Designing a minibinder for a Synechocystis nucleotidyl transferase domain

The target is a polymerase nucleotidyl transferase domain-containing protein from Synechocystis.

Target sequence: MATSNLFSQFTLADTLTKLRADLEKRYGDRLAKVILFGSQARGEAESTSDVDILVVLKGKVDPVAEINANSNWLSDFCLETEQLVNCLYLSDTDFAHEDTALLKNIRREGILL

Starting minibinder: MKFDDLYKYKIKIDGGDFIIFDKDDDLSFFGKDKDKIKKNLKSIKKKVDKRYDDKEEAEKQFNKLKKAYIKQFLLPIKYLVEKEEENQ

Predicted starting complex, target first:
């Protein structure tokens, strides 16, 4: 009997609450915004849909370096919650000033956590 | 569900490296970060193998986490390509 099936019932709300709390611990005052986007934010998600998160940080951000730096924590998070979470990391300057299609969509449809 | 525009692109990023997503999980990694990405995937594999006793379930779970981890790099690449196109 695999007990992990019983604990695979983290709700989206529980997952987002834990995610926000973990990010606050990791980044402290550097954390500017946490935004849910993509299919979950649009209300189009299916039960197996990923959870797409924008993490907006103060100061300079190398998005690839941040993904790598957070890999150990996020993989533990995904295993514990049994939710697939994808995080994009951008500076508050880029979020405020860049006008790409991706950021337009996030501003239009995203949910501030 | 099309990744046609993404995995067919050779994408140049400042610093000279790119990602080509090939079919069926055969991936090119970022240049300066590729060794770290490989190390992270090995770490994820070890965690999955430790958590799941059944081999088939462990492989299924690893493939899910691997795809999610790699998908995270698609978003910065899409963002950077769009940023370059708008600045031309």

All structures and binding outcomes here are predictions, with no measurements behind them.

With K47R+Y79F+E86L, the binder is predicted to bind the target far less tightly. Originally, Lys47 in the binder's second helix forms a salt bridge with the target's Asp76, while Tyr79 and Glu86 in its third helix rest against the target's loop around Thr100. The mutant has no reliable modelled placement, so contacts cannot explain the loss. The starting design remains the parent sequence, the one that receives new mutations.

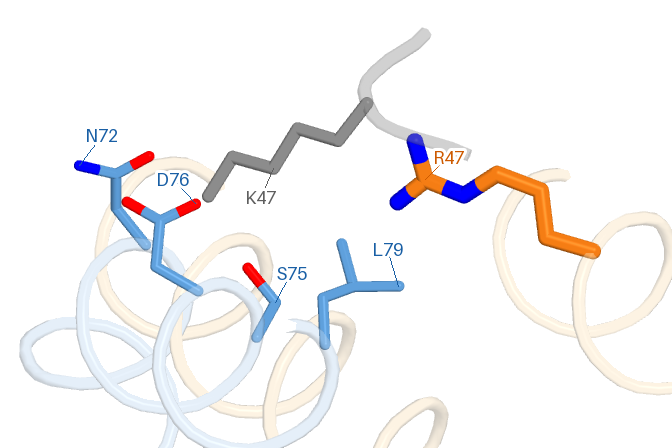
K47R, with the variant overlaid on the starting pose, showing the old side chain in gray, the new one in orange and the target's Asn72, Ser75, Asp76 and Leu79 in blue. These views use one predicted model apiece and draw its polar contacts as dashes; the text counts only contacts that most of the models share.

Under K47R+L75Y, predicted binding is better. The binder's Arg47 keeps the salt bridge to the target's Asp76 and a hydrogen bond to Asn72. In the third helix, Leu75 touches only the target's Leu88, whereas Tyr75 also reaches Leu102. The ring plausibly covers more hydrophobic surface, though the mutations' effects cannot be separated. This design becomes the parent sequence.

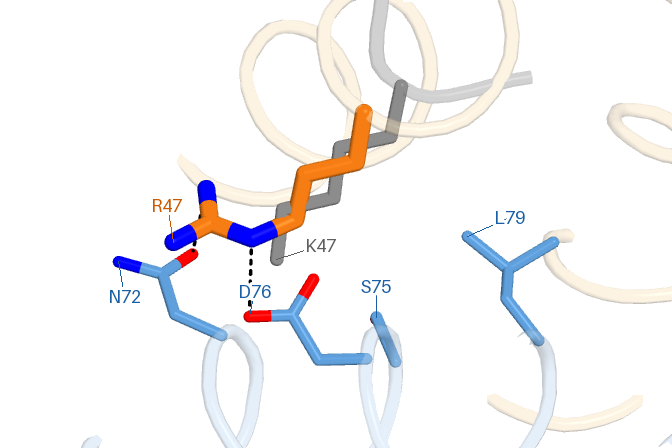
K47R beside the target's Asn72, Ser75, Asp76 and Leu79.

Next comes N40D+A68S+P76L, and binding rises in the model. Asp40, in the binder's second helix, hydrogen-bonds to the target's Asn68 much as asparagine does. In the third helix, Ala68 only grazes the target, but Ser68 hydrogen-bonds to the target's Asn86 and Val85 backbone. The binder's Leu76 keeps proline's contact with the target's Pro63, adds Leu88, and should suit a helix better. Any of these could contribute, and all carry forward in the new parent sequence.

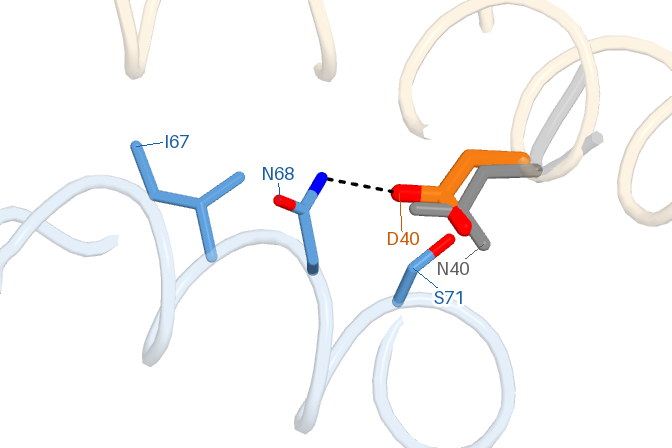
N40D with the target's Ile67, Asn68 and Ser71.

Given Q72S+F73Q, the binder's hold is expected to loosen sharply. Both sites lie in its third helix. Ser72 keeps glutamine's hydrogen bond to the target's Cys87 backbone but gives up packing against Ile67, Asn86 and Cys87. The binder's Phe73 covers the target's Val64 and Ile67, while Gln73 reaches only Ile67. A polar amide probably makes a poor cover for these hydrophobic side chains, and the pair is discarded.

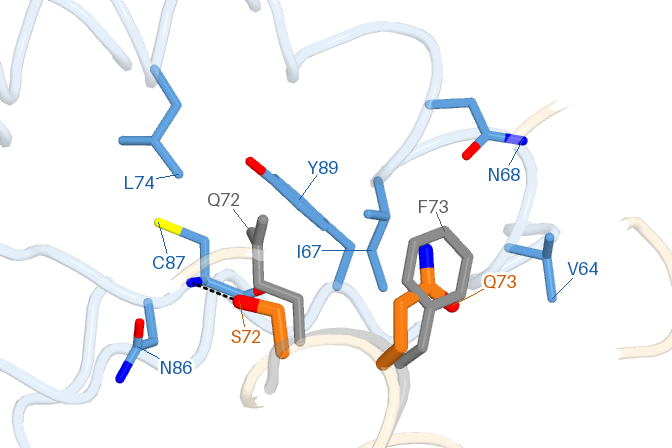
Q72S+F73Q among target residues including Val64, Ile67, Asn86 and Cys87.

The K23L+Q72S mutant is predicted to be roughly neutral for affinity. Binder position 23 sits in a loop with no consistent target contact either way. Ser72 again bonds to the target's Cys87 backbone, and here also touches Ile67. Its tolerance points to F73Q, alone or in combination, as the likely problem in the previous design. The parent sequence stays.

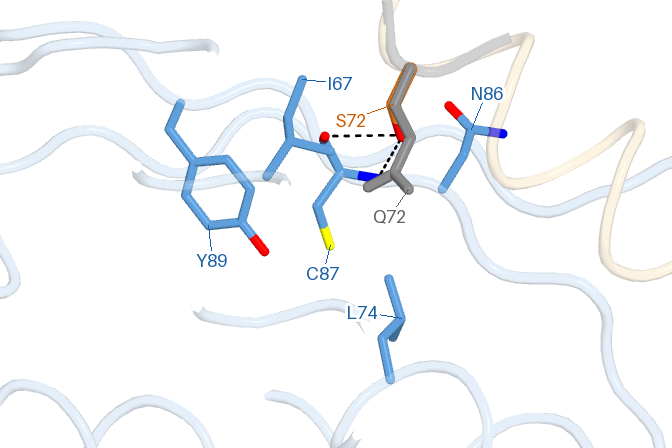
Q72S near the target's Ile67, Asn86 and Cys87.

With F29K+K36Q, the modelled binder holds the target about as tightly. Its loop position 29 makes no lasting contact before or after. In its second helix, Gln36 leans on the target's Asn68 just as Lys36 does, suggesting that this contact needs no positive charge. Neither mutation is kept.

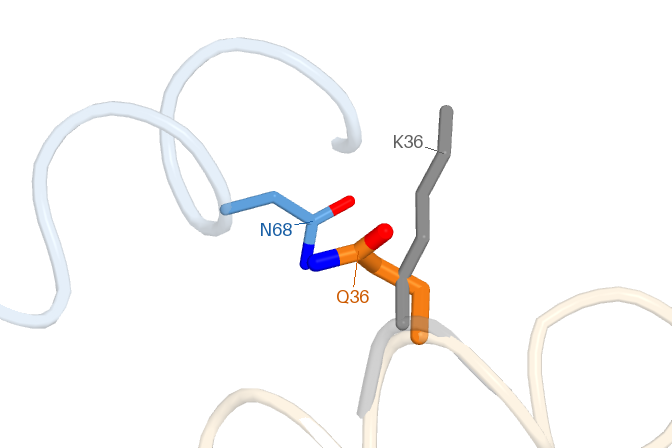
K36Q next to the target's Asn68.

Under I37L+Y75F+E82Q, computed binding is essentially unaffected, and the parent sequence stands. In the binder's second helix, Leu37 loses isoleucine's faint contact with the target's Asn68. The parent's Tyr75 lies against the target's Phe37, Asp52, Leu88 and Leu102, hydrogen-bonding to Asp52. Phe75 gives up that bond and Leu102 but keeps the other packing. Further along the third helix, Gln82 preserves glutamate's hydrogen bonds to the target's Ala101 and Leu102 backbone, which a neutral amide can also accept.

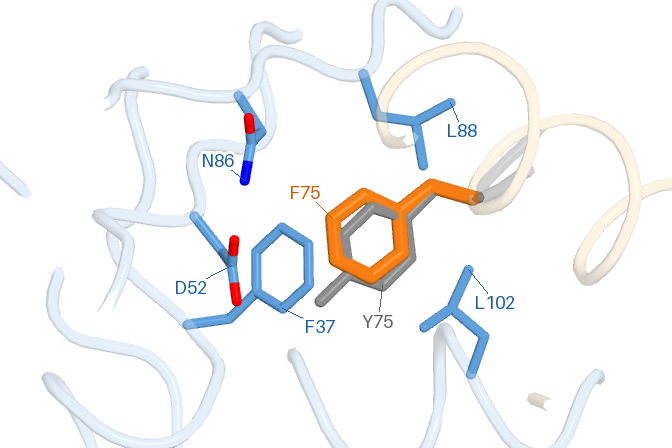
Y75F with the target's Phe37, Asp52, Asn86, Leu88 and Leu102.

Trying S68W+Y79K makes predicted binding drop steeply. The binder's Trp68 spreads across the target's Leu74, Ser75, Cys78 and Leu84 but loses serine's bond to Asn86. The binder's Tyr79 nestles among the target's Leu90, Asp94, Glu98, Thr100 and Leu103, and Lys79 trades all that for a salt bridge to Glu98. Crowding by tryptophan, a charge in a partly hydrophobic site, or both could be responsible. The design is set aside.

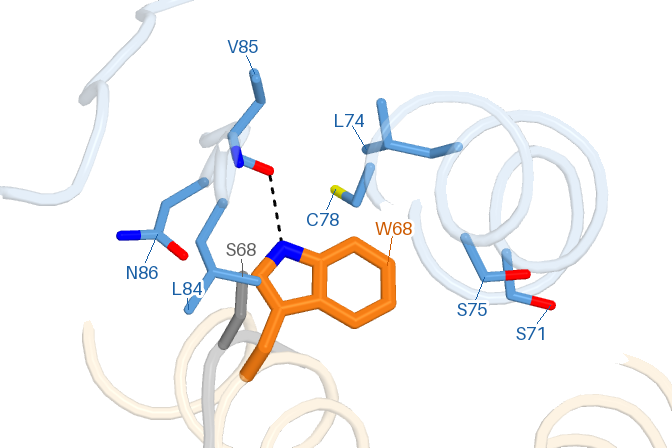
S68W with target residues including Leu74, Ser75, Cys78, Leu84 and Asn86.

When I13E+L76F is present, the binder's predicted grip holds. Ile13, on the binder's first strand, touches the target's Val64, and Glu13 does not. The binder's Phe76 stays on the target's Pro63 and swaps leucine's Leu88 contact for Val64. This patch seems to accept either hydrophobic shape, and the parent sequence is unchanged.

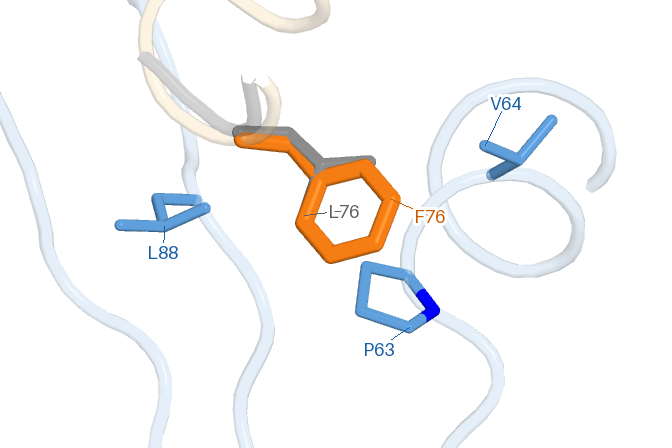
L76F beside the target's Pro63, Val64 and Leu88.

The Y69T+Y75M+K83Y mutant, altered along the third helix, is computed to reduce affinity. The binder's Tyr69 touches the target's Ile67 and hydrogen-bonds to Asn68, while Thr69 makes no stable contact. Met75 loses tyrosine's bond to the target's Asp52 and its packing on Leu88 and Leu102. Tyr83 still touches the target's Glu98 but cannot form lysine's salt bridge. Each gives something up, so the blame is unresolved, and none is kept.

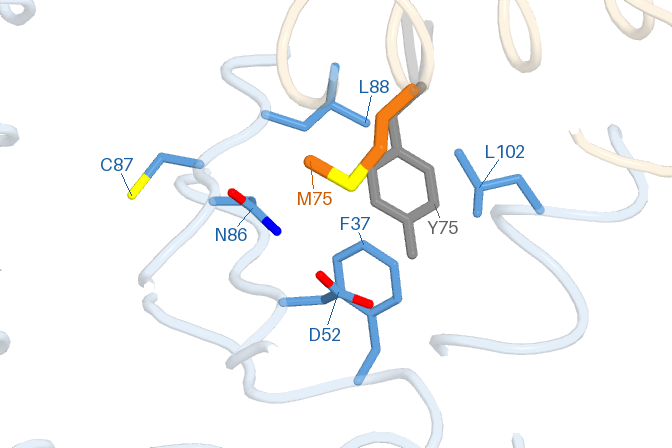
Y75M among target residues including Phe37, Asp52, Leu88 and Leu102.

With Y79F+E86A, the binder appears just as tightly bound in the prediction. Its Phe79 keeps tyrosine's packing and loses the hydrogen bond to the target's Asp94, so the hydroxyl looks dispensable. Its Ala86 removes a negative charge near the target's Asp99, with no evident net benefit. The parent sequence stays.

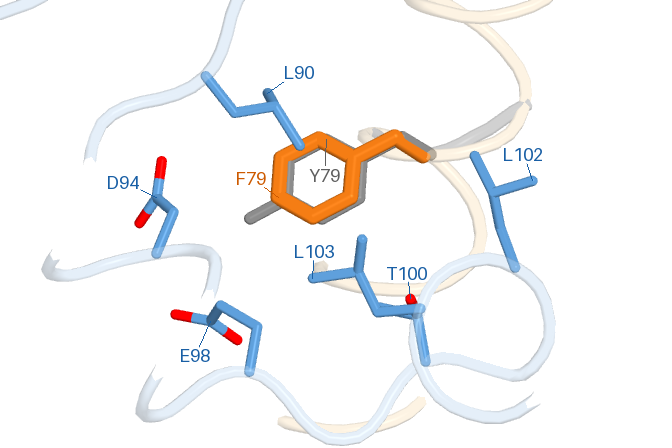
Y79F with target residues including Leu90, Asp94, Thr100 and Leu103.

Under Y69F+Y79N+E86I, modelled binding is again about level, so nothing carries forward. The binder's Phe69 loses the bond to the target's Asn68 but rests on Ile67 and Ser71. Asn79 gives up the ring's reach to the target's Leu90 and Leu103, instead hydrogen-bonding to Glu98 and Thr100. Ile86 replaces a like-charge encounter with packing on the target's Asp99 and Thr100. These new contacts may offset the missing ring.

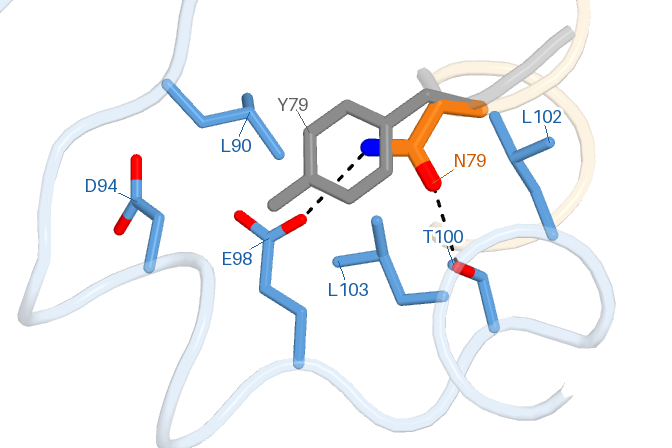
Y79N with target residues including Leu90, Glu98, Thr100 and Leu102.

For R47L+Q72H+E86N, binding falls a long way according to the model. The binder's Leu47 still touches the target's Asn72 and Asp76, but the salt bridge is gone. His72 reproduces glutamine's contacts, and Asn86 gains a bond to the target's Asp99 backbone. The lost charge pair is the clearest suspect, though a rigid histidine could also fit poorly. The design is dropped.

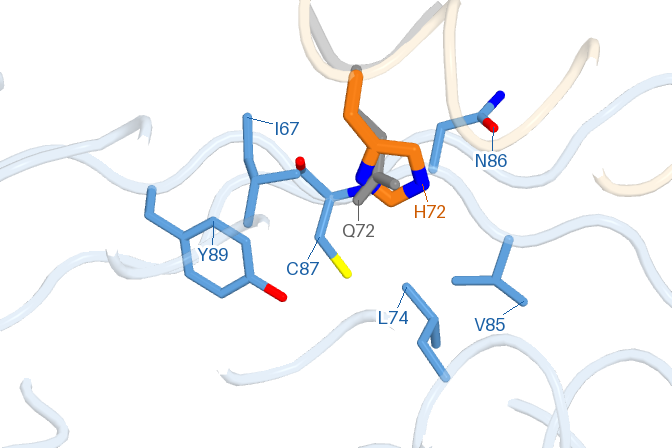
Q72H near the target's Ile67, Asn86 and Cys87.

Given Y69F+K71R+Y79S, the binder's hold is predicted to loosen. Phe69 behaves as before. In the same helix, Arg71 keeps lysine's salt bridge to the target's Asp50 and adds Asp52, but leaves Asn86. Ser79 merely brushes the target's Glu98 and Thr100. Providing neither a ring's packing nor asparagine's hydrogen bonds, serine is the likelier cause, although K71R is not tested separately. The parent sequence remains.

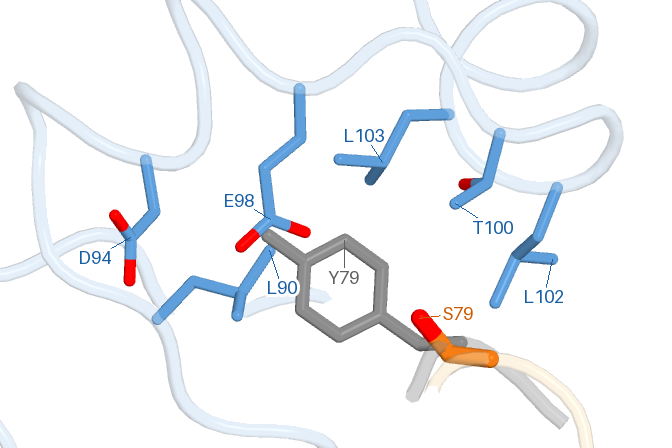
Y79S with target residues including Leu90, Glu98, Thr100 and Leu103.

The K36Q+Y75F mutant comes out about affinity-neutral in the calculation and is not adopted. The binder's Gln36 retains the contact with the target's Asn68, and Phe75 stays against the target's Phe37, Asp52 and Leu88. Once more, the ring seems to matter more than tyrosine's hydrogen bond.

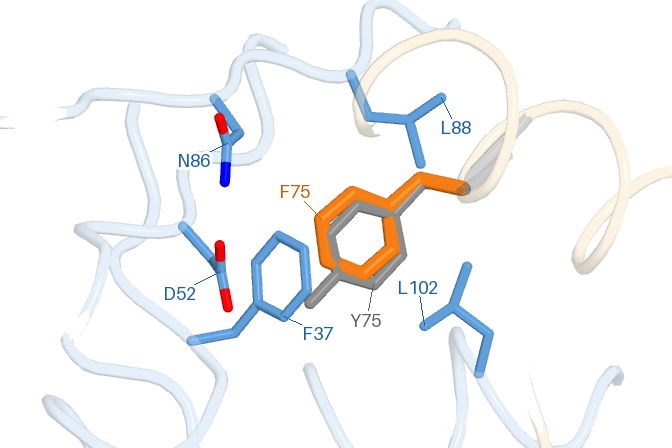
Y75F beside the target's Phe37, Asp52, Leu88 and Leu102.

With K64F+Y79F, the binder is expected to bind about as tightly, leaving the parent sequence in place. Phe64, in the binder's third helix, touches the target's Leu84 as lysine does, so the added hydrophobicity finds no new partner. Phe79 again preserves tyrosine's packing.

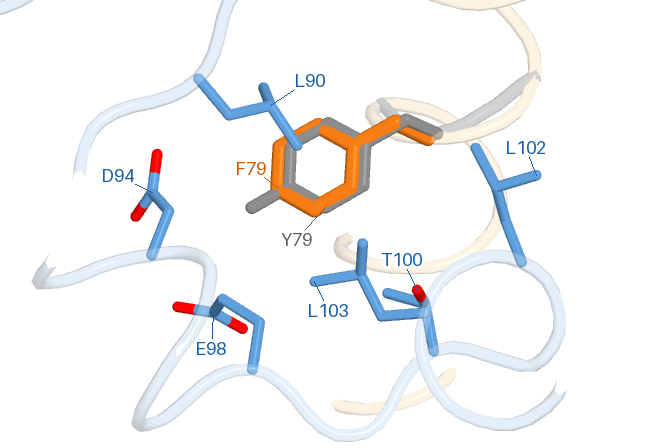
Y79F among the target's Leu90, Asp94, Glu98, Thr100, Leu102 and Leu103.

Under D40I+Y52F+Y79F, predicted binding hardly moves. The binder's Ile40 replaces aspartate's hydrogen bond to the target's Asn68 with simple packing, which suggests that bond is optional. In a binder loop, Phe52 settles against the target's Leu79, which Tyr52 only grazes. The binder's Phe79 packs as before, and none of these is retained.

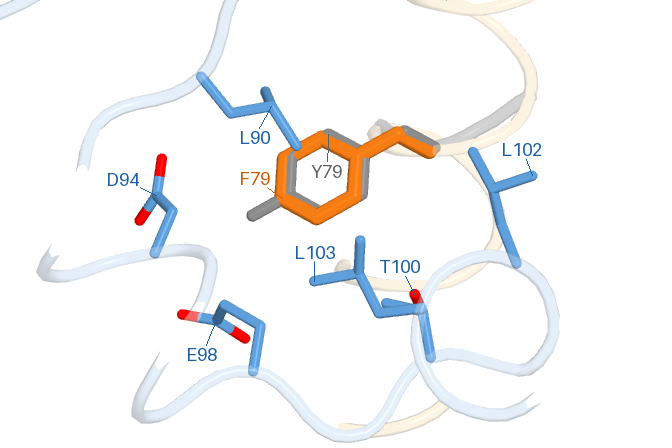
Y79F with nearby target residues including Leu90, Asp94 and Leu103.

Trying R51K+Q72S leaves computed binding about steady, and the parent sequence is kept. In the binder's second helix, Lys51 maintains arginine's packing on the target's Leu79 and adds a bond to its backbone. Ser72 loses some of glutamine's packing but still bonds to the target's Cys87 backbone, apparently enough here.

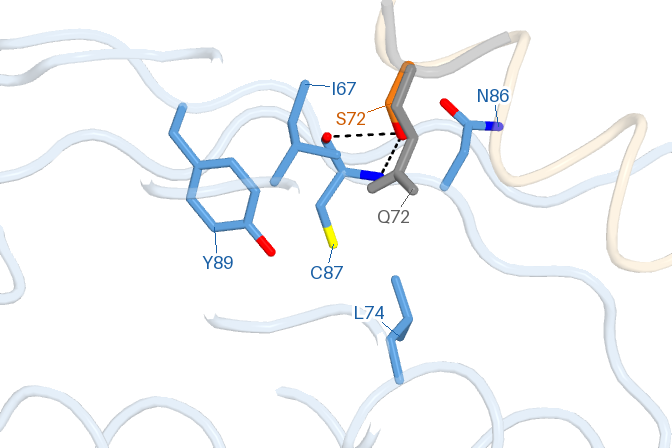
Q72S with the target's Ile67, Leu74, Asn86, Cys87 and Tyr89.

The best design overall carries N40D+K47R+A68S+L75Y+P76L. It is predicted to bind far better than the starting minibinder, with a confidently modelled interface.

Final sequence: MKFDDLYKYKIKIDGGDFIIFDKDDDLSFFGKDKDKIKKDLKSIKKRVDKRYDDKEEAEKQFNKLKKSYIKQFLYLIKYLVEKEEENQ

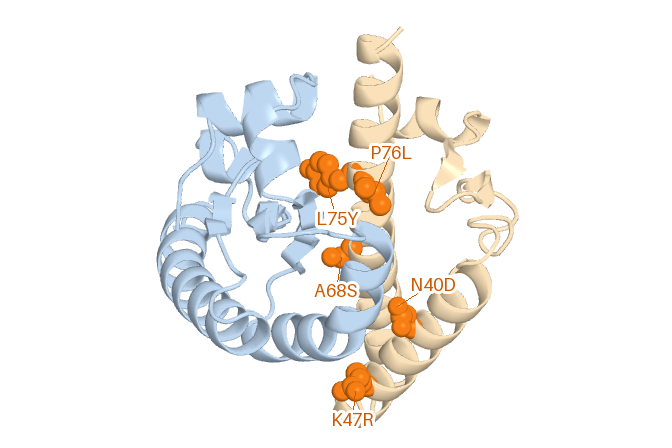
The final complex, with the target in pale blue, the binder in pale orange and side chains that differ from the start as orange spheres.

The predictions favor a binder whose third helix lays hydrophobic side chains along the target: phenylalanine at binder position 73 over the target's Val64 and Ile67, tyrosine or phenylalanine at 69 and 75, and leucine or phenylalanine at 76 against the target's Pro63. Binder position 79 takes either of those aromatic rings, with asparagine tolerated in one combination.

Among polar contacts, they favor serine at binder position 68 facing the target's Val85 and Asn86, glutamine or serine at 72 bonding to the target's Cys87 backbone, and a positive charge at 47 opposite the target's Asp76. The tyrosine hydroxyls look optional, and extra hydrophobicity at binder positions 52 and 64 brings no evident gain.

The main things to avoid are a polar replacement for the binder's Phe73, loss of the charge at 47, great bulk at 68, lysine or serine at 79, and removing the rings at 69 and 75 together. Each is tested only alongside other mutations, so these cautions are inferences from combined predictions.